Mutating an antibody against the S4 domain protein YaaA

The surface this antibody Fv covers on YaaA, a bacterial S4 domain-containing protein, spans one face of a helix, neighboring loops and part of a sheet. It mixes exposed hydrophobic side chains with glycines, several glutamates and an arginine.

Target sequence: MKIETEYIKLDSFLKAENIVASGGEAKIIIAEGGVRVNGEVETRRGRKLRPGDRVEAGGETLVVE

Starting antibody: VH: QVQLVQSGAEVKKPGASVKVSCKASGYTFTVYIMNWMRQAPGQGLEWMGWILGLRGKTKYADKFQGRVTFTLDTSISTAYMELSRLRSDDTAVYYCARSNPANGGILDYWGQGTLVTVSS VL: DVVMTQSPLSLPVTLGQPASISCRSSQSILKSNGYNELHWYLQKPGQSPQLLIYKVSNRASGVPDRFSGSGSGTDFTLKISRVEAEDVGVYYCMQALQIPYTFGQGTKLEIK

The structures here are computed rather than measured, so every effect on binding is a prediction too. Numbering runs sequentially along each chain. Antibody residues are labeled heavy or light, and all others belong to YaaA. Each trial mutates the incumbent, the best design so far.

Trial 1 puts histidine in place of heavy Thr28, glutamine in place of heavy Arg55, arginine in place of heavy Lys57 and tyrosine in place of light Lys31. The old residues respectively touch Glu32, Val20 and Ala21, Glu60, and Thr61. The set is predicted to strengthen binding and becomes the incumbent.

Heavy His28 lies against Ile28 and Glu32 on the helix, and light Tyr31 hydrogen-bonds to Glu56. Heavy Gln55 and heavy Arg57 both bond to the Asn18 backbone, while the arginine also reaches the Gly58 backbone and preserves the Glu60 salt bridge. Satisfying exposed backbone may help, though no single mutation can take the credit.

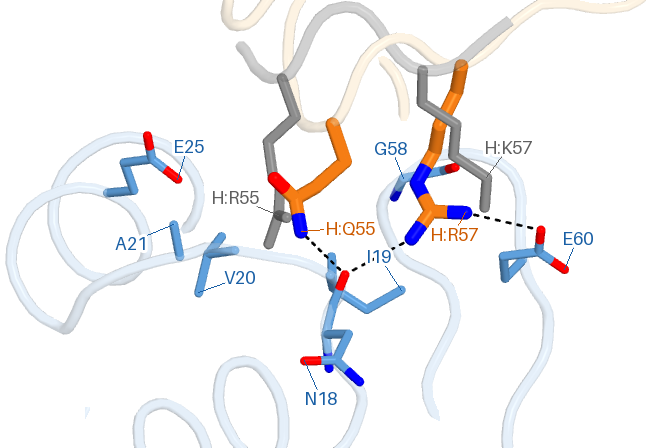
Glutamine at heavy 55 and arginine at heavy 57 near Asn18 and Glu60, with old side chains gray, new ones orange and target residues blue. Dashes in these pictures mark polar contacts in a single prediction; only those that persist from model to model count as bonds in the text.

Trial 2 tries valine in place of heavy Gln55 and histidine in place of light Tyr31, the hydrogen-bond partners of Asn18 and Glu56. This is predicted to weaken binding. Valine rests on Ile19 and Val20 while histidine only grazes the target, suggesting that the new packing cannot repay the lost bonds.

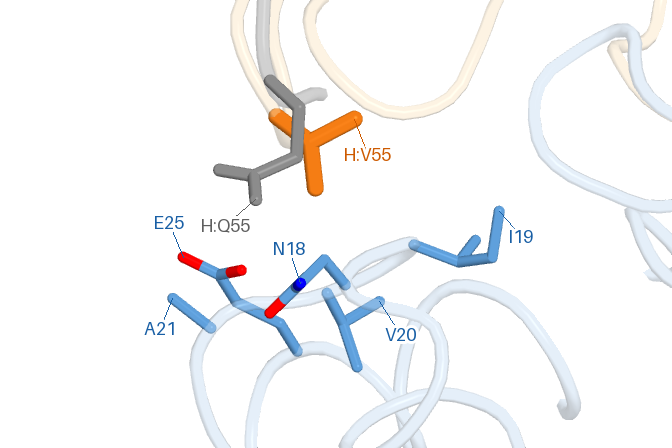
Valine at heavy 55 beside Asn18, Ile19 and Val20.

Trial 3 introduces isoleucine in place of heavy Pro101, tyrosine in place of heavy Asn103, glutamate in place of light Asn33 and tryptophan in place of light Tyr35. The originals meet Gly34, Arg36, the Gly39 backbone and, faintly, Glu40. Binding is predicted to weaken greatly. No reliable pose emerges, so crowding by larger side chains is only a guess.

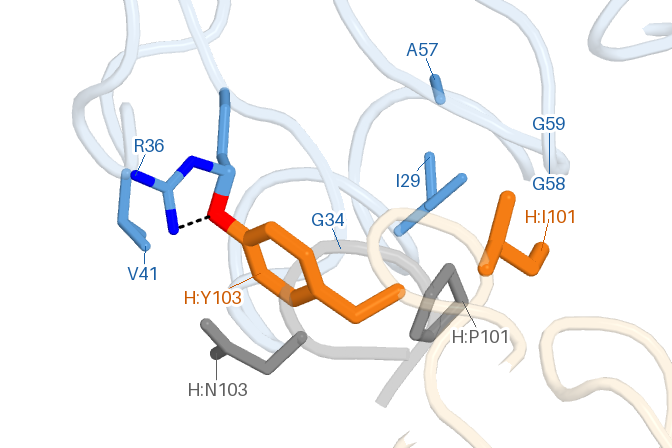
Isoleucine at heavy 101 and tyrosine at heavy 103, with Gly34 and Arg36.

In trial 4, phenylalanine goes in place of heavy Val31, which touches Ile28, and serine in place of heavy Arg57, which engages Asn18, Gly58 and Glu60. The pair is predicted to weaken binding sharply, leaving the antibody's placement uncertain. Serine cannot form a salt bridge, which may contribute.

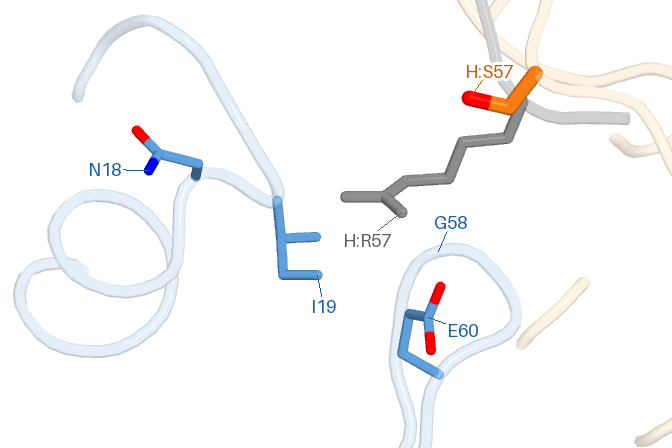
Serine at heavy 57, overlaid on the incumbent's pose near Asn18 and Glu60.

Trial 5 places methionine in place of heavy His28, against Ile28 and Glu32, and glutamine in place of light Glu37, which forms a salt bridge with Arg36. A large weakening of binding is predicted, without a dependable structure. Neutralizing the partner of Arg36 is a plausible cause.

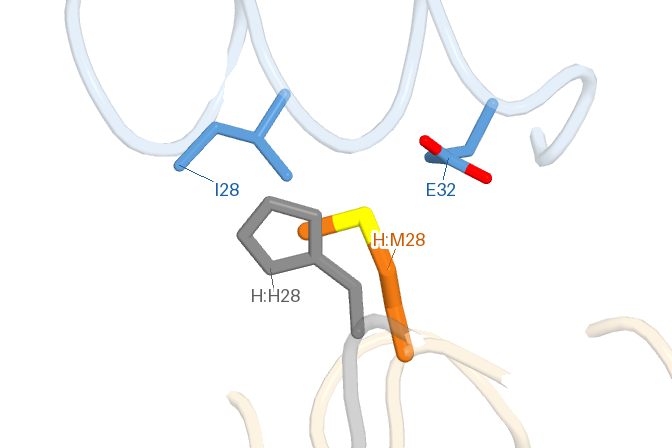
Methionine at heavy 28 with Ile28 and Glu32.

Trial 6 uses leucine in place of heavy Arg57, the partner of Glu60, and valine in place of heavy Ala102, which sits on Gly34 and makes a backbone hydrogen bond with Arg36. Together they are predicted to weaken binding greatly. The geometry is unresolved, but lost charge or added bulk could be responsible.

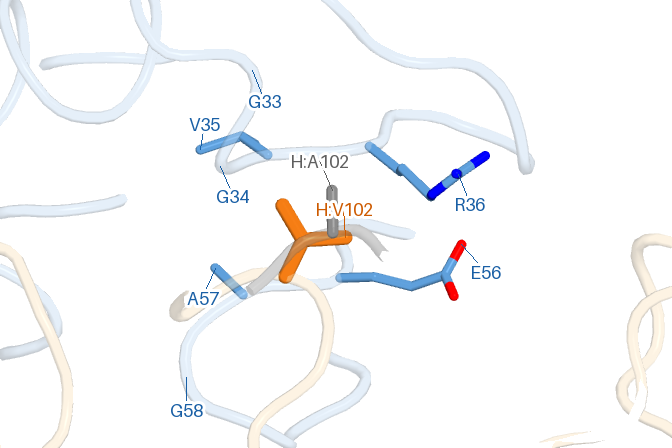
Valine at heavy 102 near Gly34, Val35 and Arg36.

Trial 7 combines methionine in place of heavy His28, on the helix, with tryptophan in place of heavy Asn103, which hydrogen-bonds to Arg36. The combination is predicted to weaken binding. Methionine keeps the helix contacts, whereas tryptophan lies on Arg36 and Val41 without the bond. Backbone bonds to Glu32 and Gly39 also disappear, so lost polar contacts may explain the result.

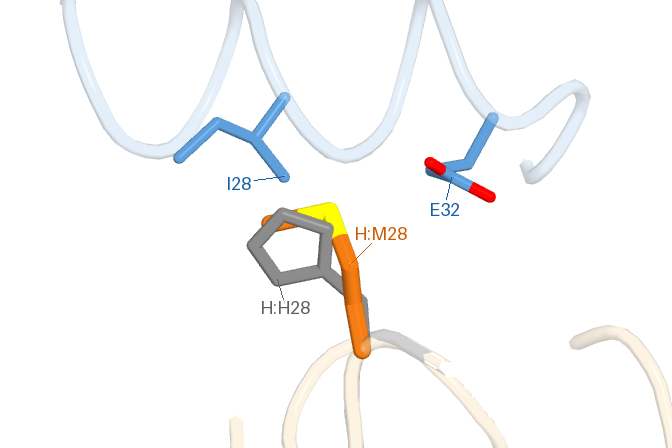
Methionine at heavy 28 beside Ile28 and Glu32.

Trial 8 brings tyrosine in place of both heavy Val31 and heavy Trp50, glutamine in place of heavy Ala102 and glutamate in place of heavy Asn103. Between them, the originals touch Ile28, Gly59, Gly34 and Arg36. Predicted binding weakens severely, and no trustworthy arrangement remains to show why.

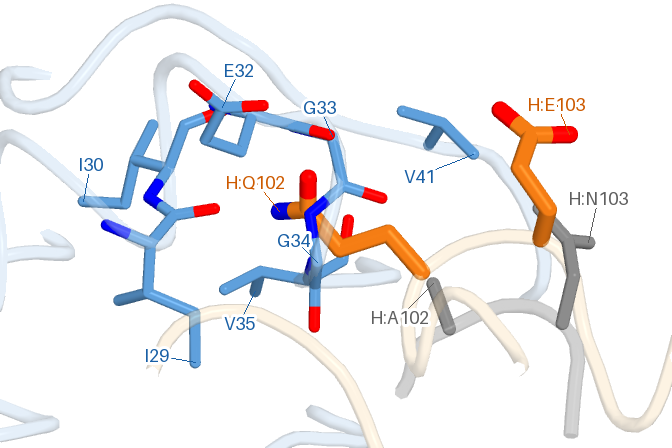
Glutamine at heavy 102 and glutamate at heavy 103, overlaid on the incumbent's pose near Gly33 and Gly34.

Trial 9 puts lysine in place of light Tyr31, which hydrogen-bonds to Glu56, and glycine in place of light Ala96, which has no lasting target contact. The pair is predicted to strengthen binding and is carried forward. The restored lysine now forms a salt bridge with Glu56, perhaps outweighing repulsion from nearby Arg36. The glycine makes no steady contact but could act indirectly.

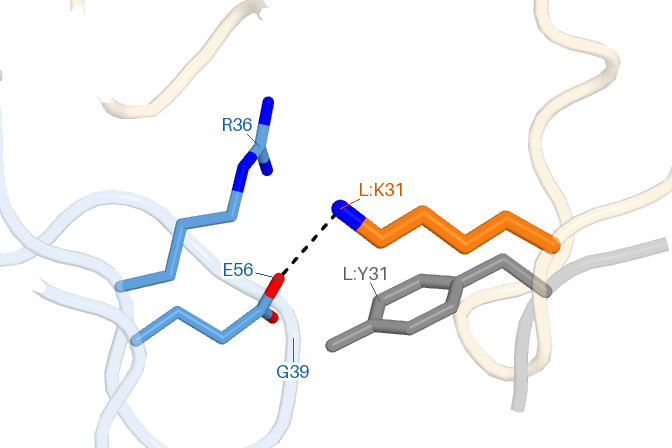
Lysine at light 31 with Arg36, Gly39 and Glu56.

Trial 10 tests lysine in place of heavy Arg57, now touching Asn18, Ile19 and Glu60, and tryptophan in place of heavy Asn103, bonded to Arg36. This is predicted to weaken binding substantially, with no settled pose. Lysine keeps the charge, so arginine's shape and hydrogen bonding may matter, although the tryptophan is also suspect.

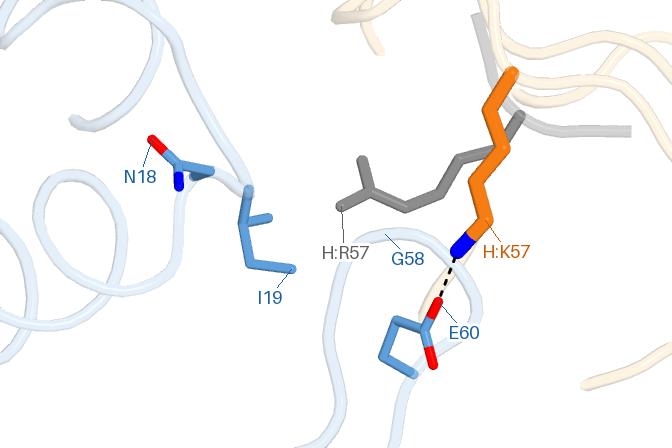
Lysine at heavy 57 near Asn18, Ile19 and Glu60.

Trial 11 has asparagine in place of heavy Val31, which rests on Ile28 and Ile29, and leucine in place of heavy Gln55, bonded to the Asn18 backbone. Binding is predicted to weaken greatly. The new contacts are uncertain, but the chemistry seems mismatched: a polar group at a hydrophobic patch, and a hydrocarbon where a hydrogen bond was.

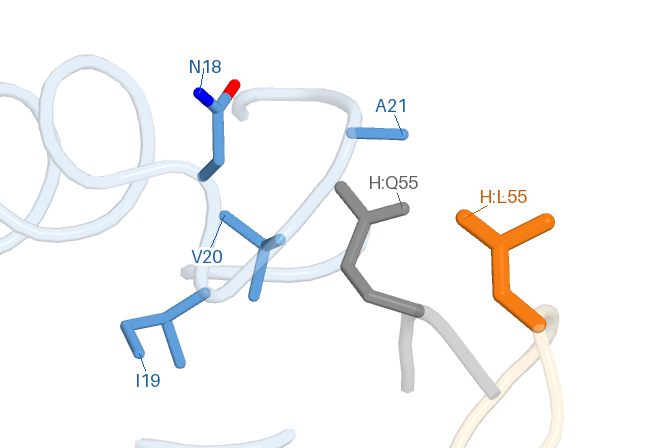
Leucine at heavy 55, overlaid on the incumbent's pose near Asn18 and Val20.

Trial 12 sets proline in place of heavy Gly104 and glutamate in place of heavy Ile106, both in the third heavy-chain binding loop and without steady target contact. The mutations are predicted to strengthen binding and join the incumbent. Neither new residue engages YaaA, though heavy Gln55 gains a bond to the Val20 backbone. Proline might stiffen the loop, but the contacts do not establish a cause.

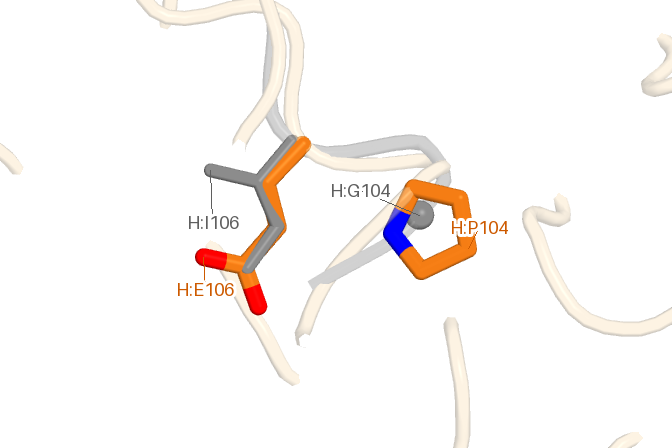
Proline at heavy 104 and glutamate at heavy 106, with no target residue close enough to draw.

Trial 13 takes leucine in place of heavy Tyr32, bonded to Glu32, and histidine in place of heavy Leu52, against Gly58. It adds aspartate in place of heavy Pro101 and methionine in place of light Tyr35, both only brushing the target. The prediction is much weaker binding, with no credible pose. Losing the Glu32 bond and bringing negative charge toward an acidic surface could both hurt.

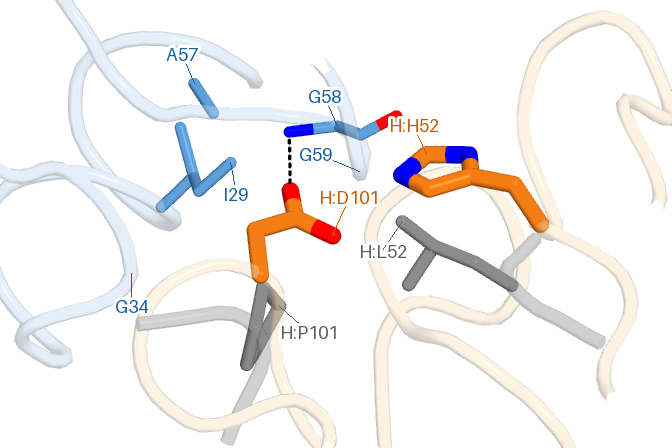
Aspartate at heavy 101 and histidine at heavy 52, with Gly34 and Gly58.

Trial 14 puts histidine in place of both heavy Arg57, which contacts Ile19 and Glu60, and light Asn33, bonded to the Gly39 backbone. This is predicted to weaken binding markedly. Both histidines merely skim the target, so the missing salt bridge and backbone bond are likely costs.

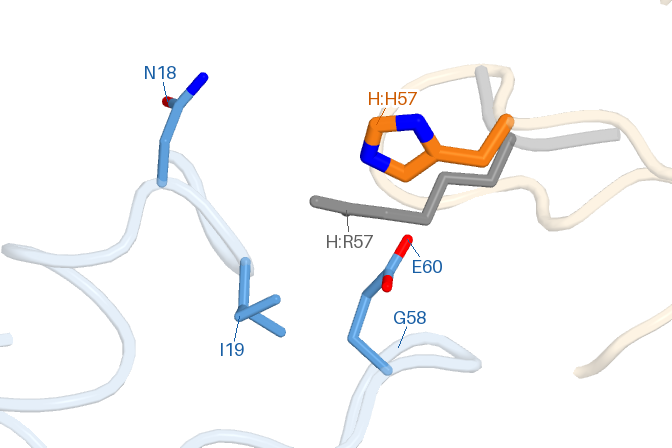
Histidine at heavy 57 near Ile19, Gly58 and Glu60.

In trial 15, threonine stands in place of heavy His28, against Ile28 and Glu32, and glycine in place of heavy Gln55, bonded to Asn18 and Val20. Binding is predicted to weaken sharply. Threonine touches only Ile28 and glycine hardly reaches the Asn18 loop, probably loosening the hold on both patches.

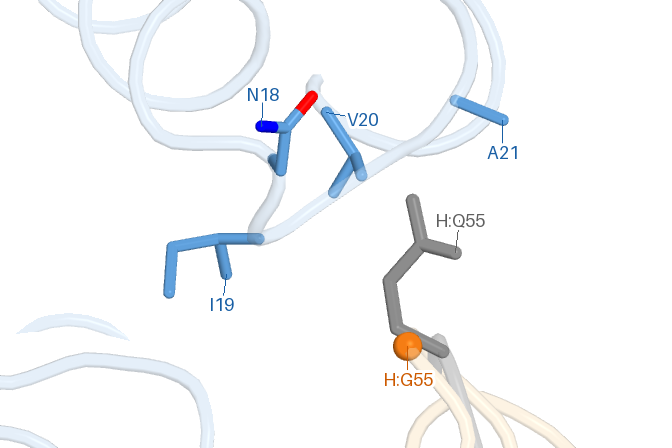
Glycine at heavy 55 with Asn18, Ile19 and Val20.

Trial 16 tries aspartate in place of heavy Ala102, nestled against Gly34 and Arg36, and asparagine in place of light Tyr35, which grazes Arg36 and Glu40. The pair is predicted to weaken binding greatly, and the complex cannot be modeled with confidence. Aspartate might seem a natural partner for Arg36, but this site may be too snug for it.

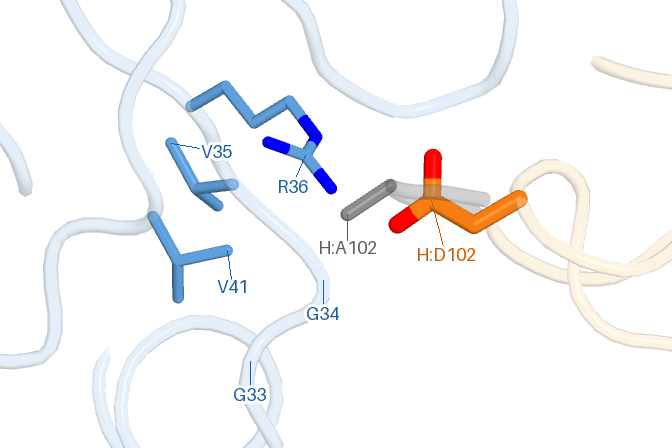
Aspartate at heavy 102 near Gly34 and Arg36.

Trial 17 introduces asparagine in place of heavy His28, on the helix, and arginine in place of heavy Gln55, on the Asn18 loop. Isoleucine in place of light Gly96 and asparagine in place of light Ile99 alter positions without steady contact. The set is predicted to weaken binding. Arginine spreads along the loop but loses the Val20 backbone bond, heavy Asn28 scarcely meets the helix, and heavy Tyr32 releases Glu32. These losses may outweigh the added packing.

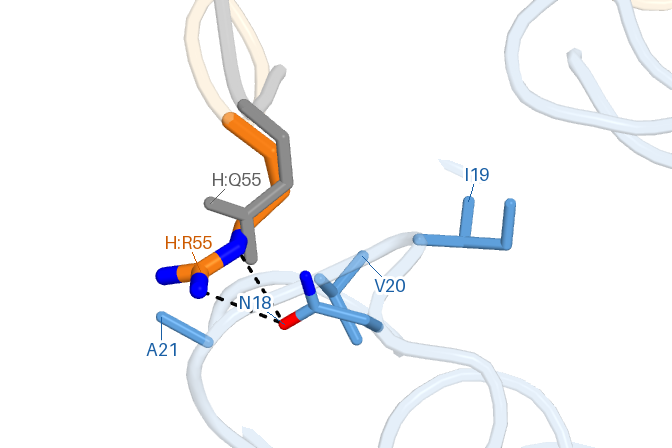
Arginine at heavy 55 alongside Asn18 through Ala21.

Trial 18 pairs serine in place of heavy Trp50, which covers Gly59, with phenylalanine in place of heavy Leu54, against Val20 and Ile29. Weaker binding is predicted. Serine makes no steady contact, and phenylalanine leaves Ile29 to lie on Ile19, Val20 and Gly58. It may disturb its neighbors, since heavy Gln55 loses its Val20 bond and heavy Arg57 its Ile19 contact.

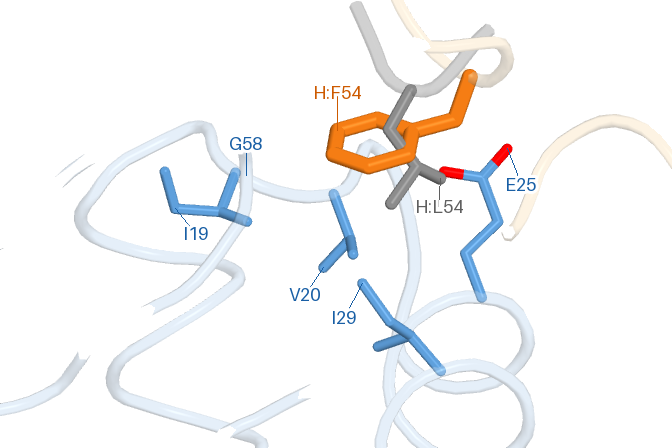
Phenylalanine at heavy 54 among Ile19, Val20, Ile29 and Gly58.

The best design is the incumbent from trial 12, predicted to bind far more strongly than the start. Its retained mutations are heavy His28, heavy Gln55, heavy Arg57, heavy Pro104, heavy Glu106 and light Gly96.

Final antibody: VH: QVQLVQSGAEVKKPGASVKVSCKASGYHFTVYIMNWMRQAPGQGLEWMGWILGLQGRTKYADKFQGRVTFTLDTSISTAYMELSRLRSDDTAVYYCARSNPANPGELDYWGQGTLVTVSS VL: DVVMTQSPLSLPVTLGQPASISCRSSQSILKSNGYNELHWYLQKPGQSPQLLIYKVSNRASGVPDRFSGSGSGTDFTLKISRVEAEDVGVYYCMQGLQIPYTFGQGTKLEIK

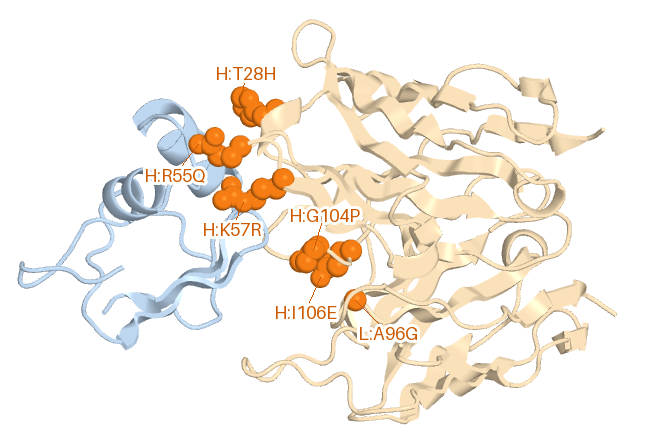
The final complex, with YaaA pale blue, the antibody pale orange and side chains that differ from the start as orange spheres.

On the YaaA helix, the predictions favor rings at heavy 28 and heavy 32 around Glu32, with modest hydrophobic residues at heavy 31 and heavy 54 against the isoleucines. The target's loops suit amides that hydrogen-bond: heavy Gln55 to Asn18 and Val20, heavy Asn103 to Arg36, and light Asn33 to Gly39. Its charges suit opposite partners: heavy Arg57 for Glu60, light Lys31 for Glu56 and possibly light Glu37 for Arg36.

The predictions also favor keeping heavy Trp50 and heavy Leu52 over the target's glycines, a small alanine at heavy 102, and heavy Pro104 together with heavy Glu106. They disfavor bulk or negative charge at heavy 101 through 103, and trading hydrogen bonds for hydrophobic contact. Because every trial changes several residues, these preferences are firmer as a pattern than at any single position.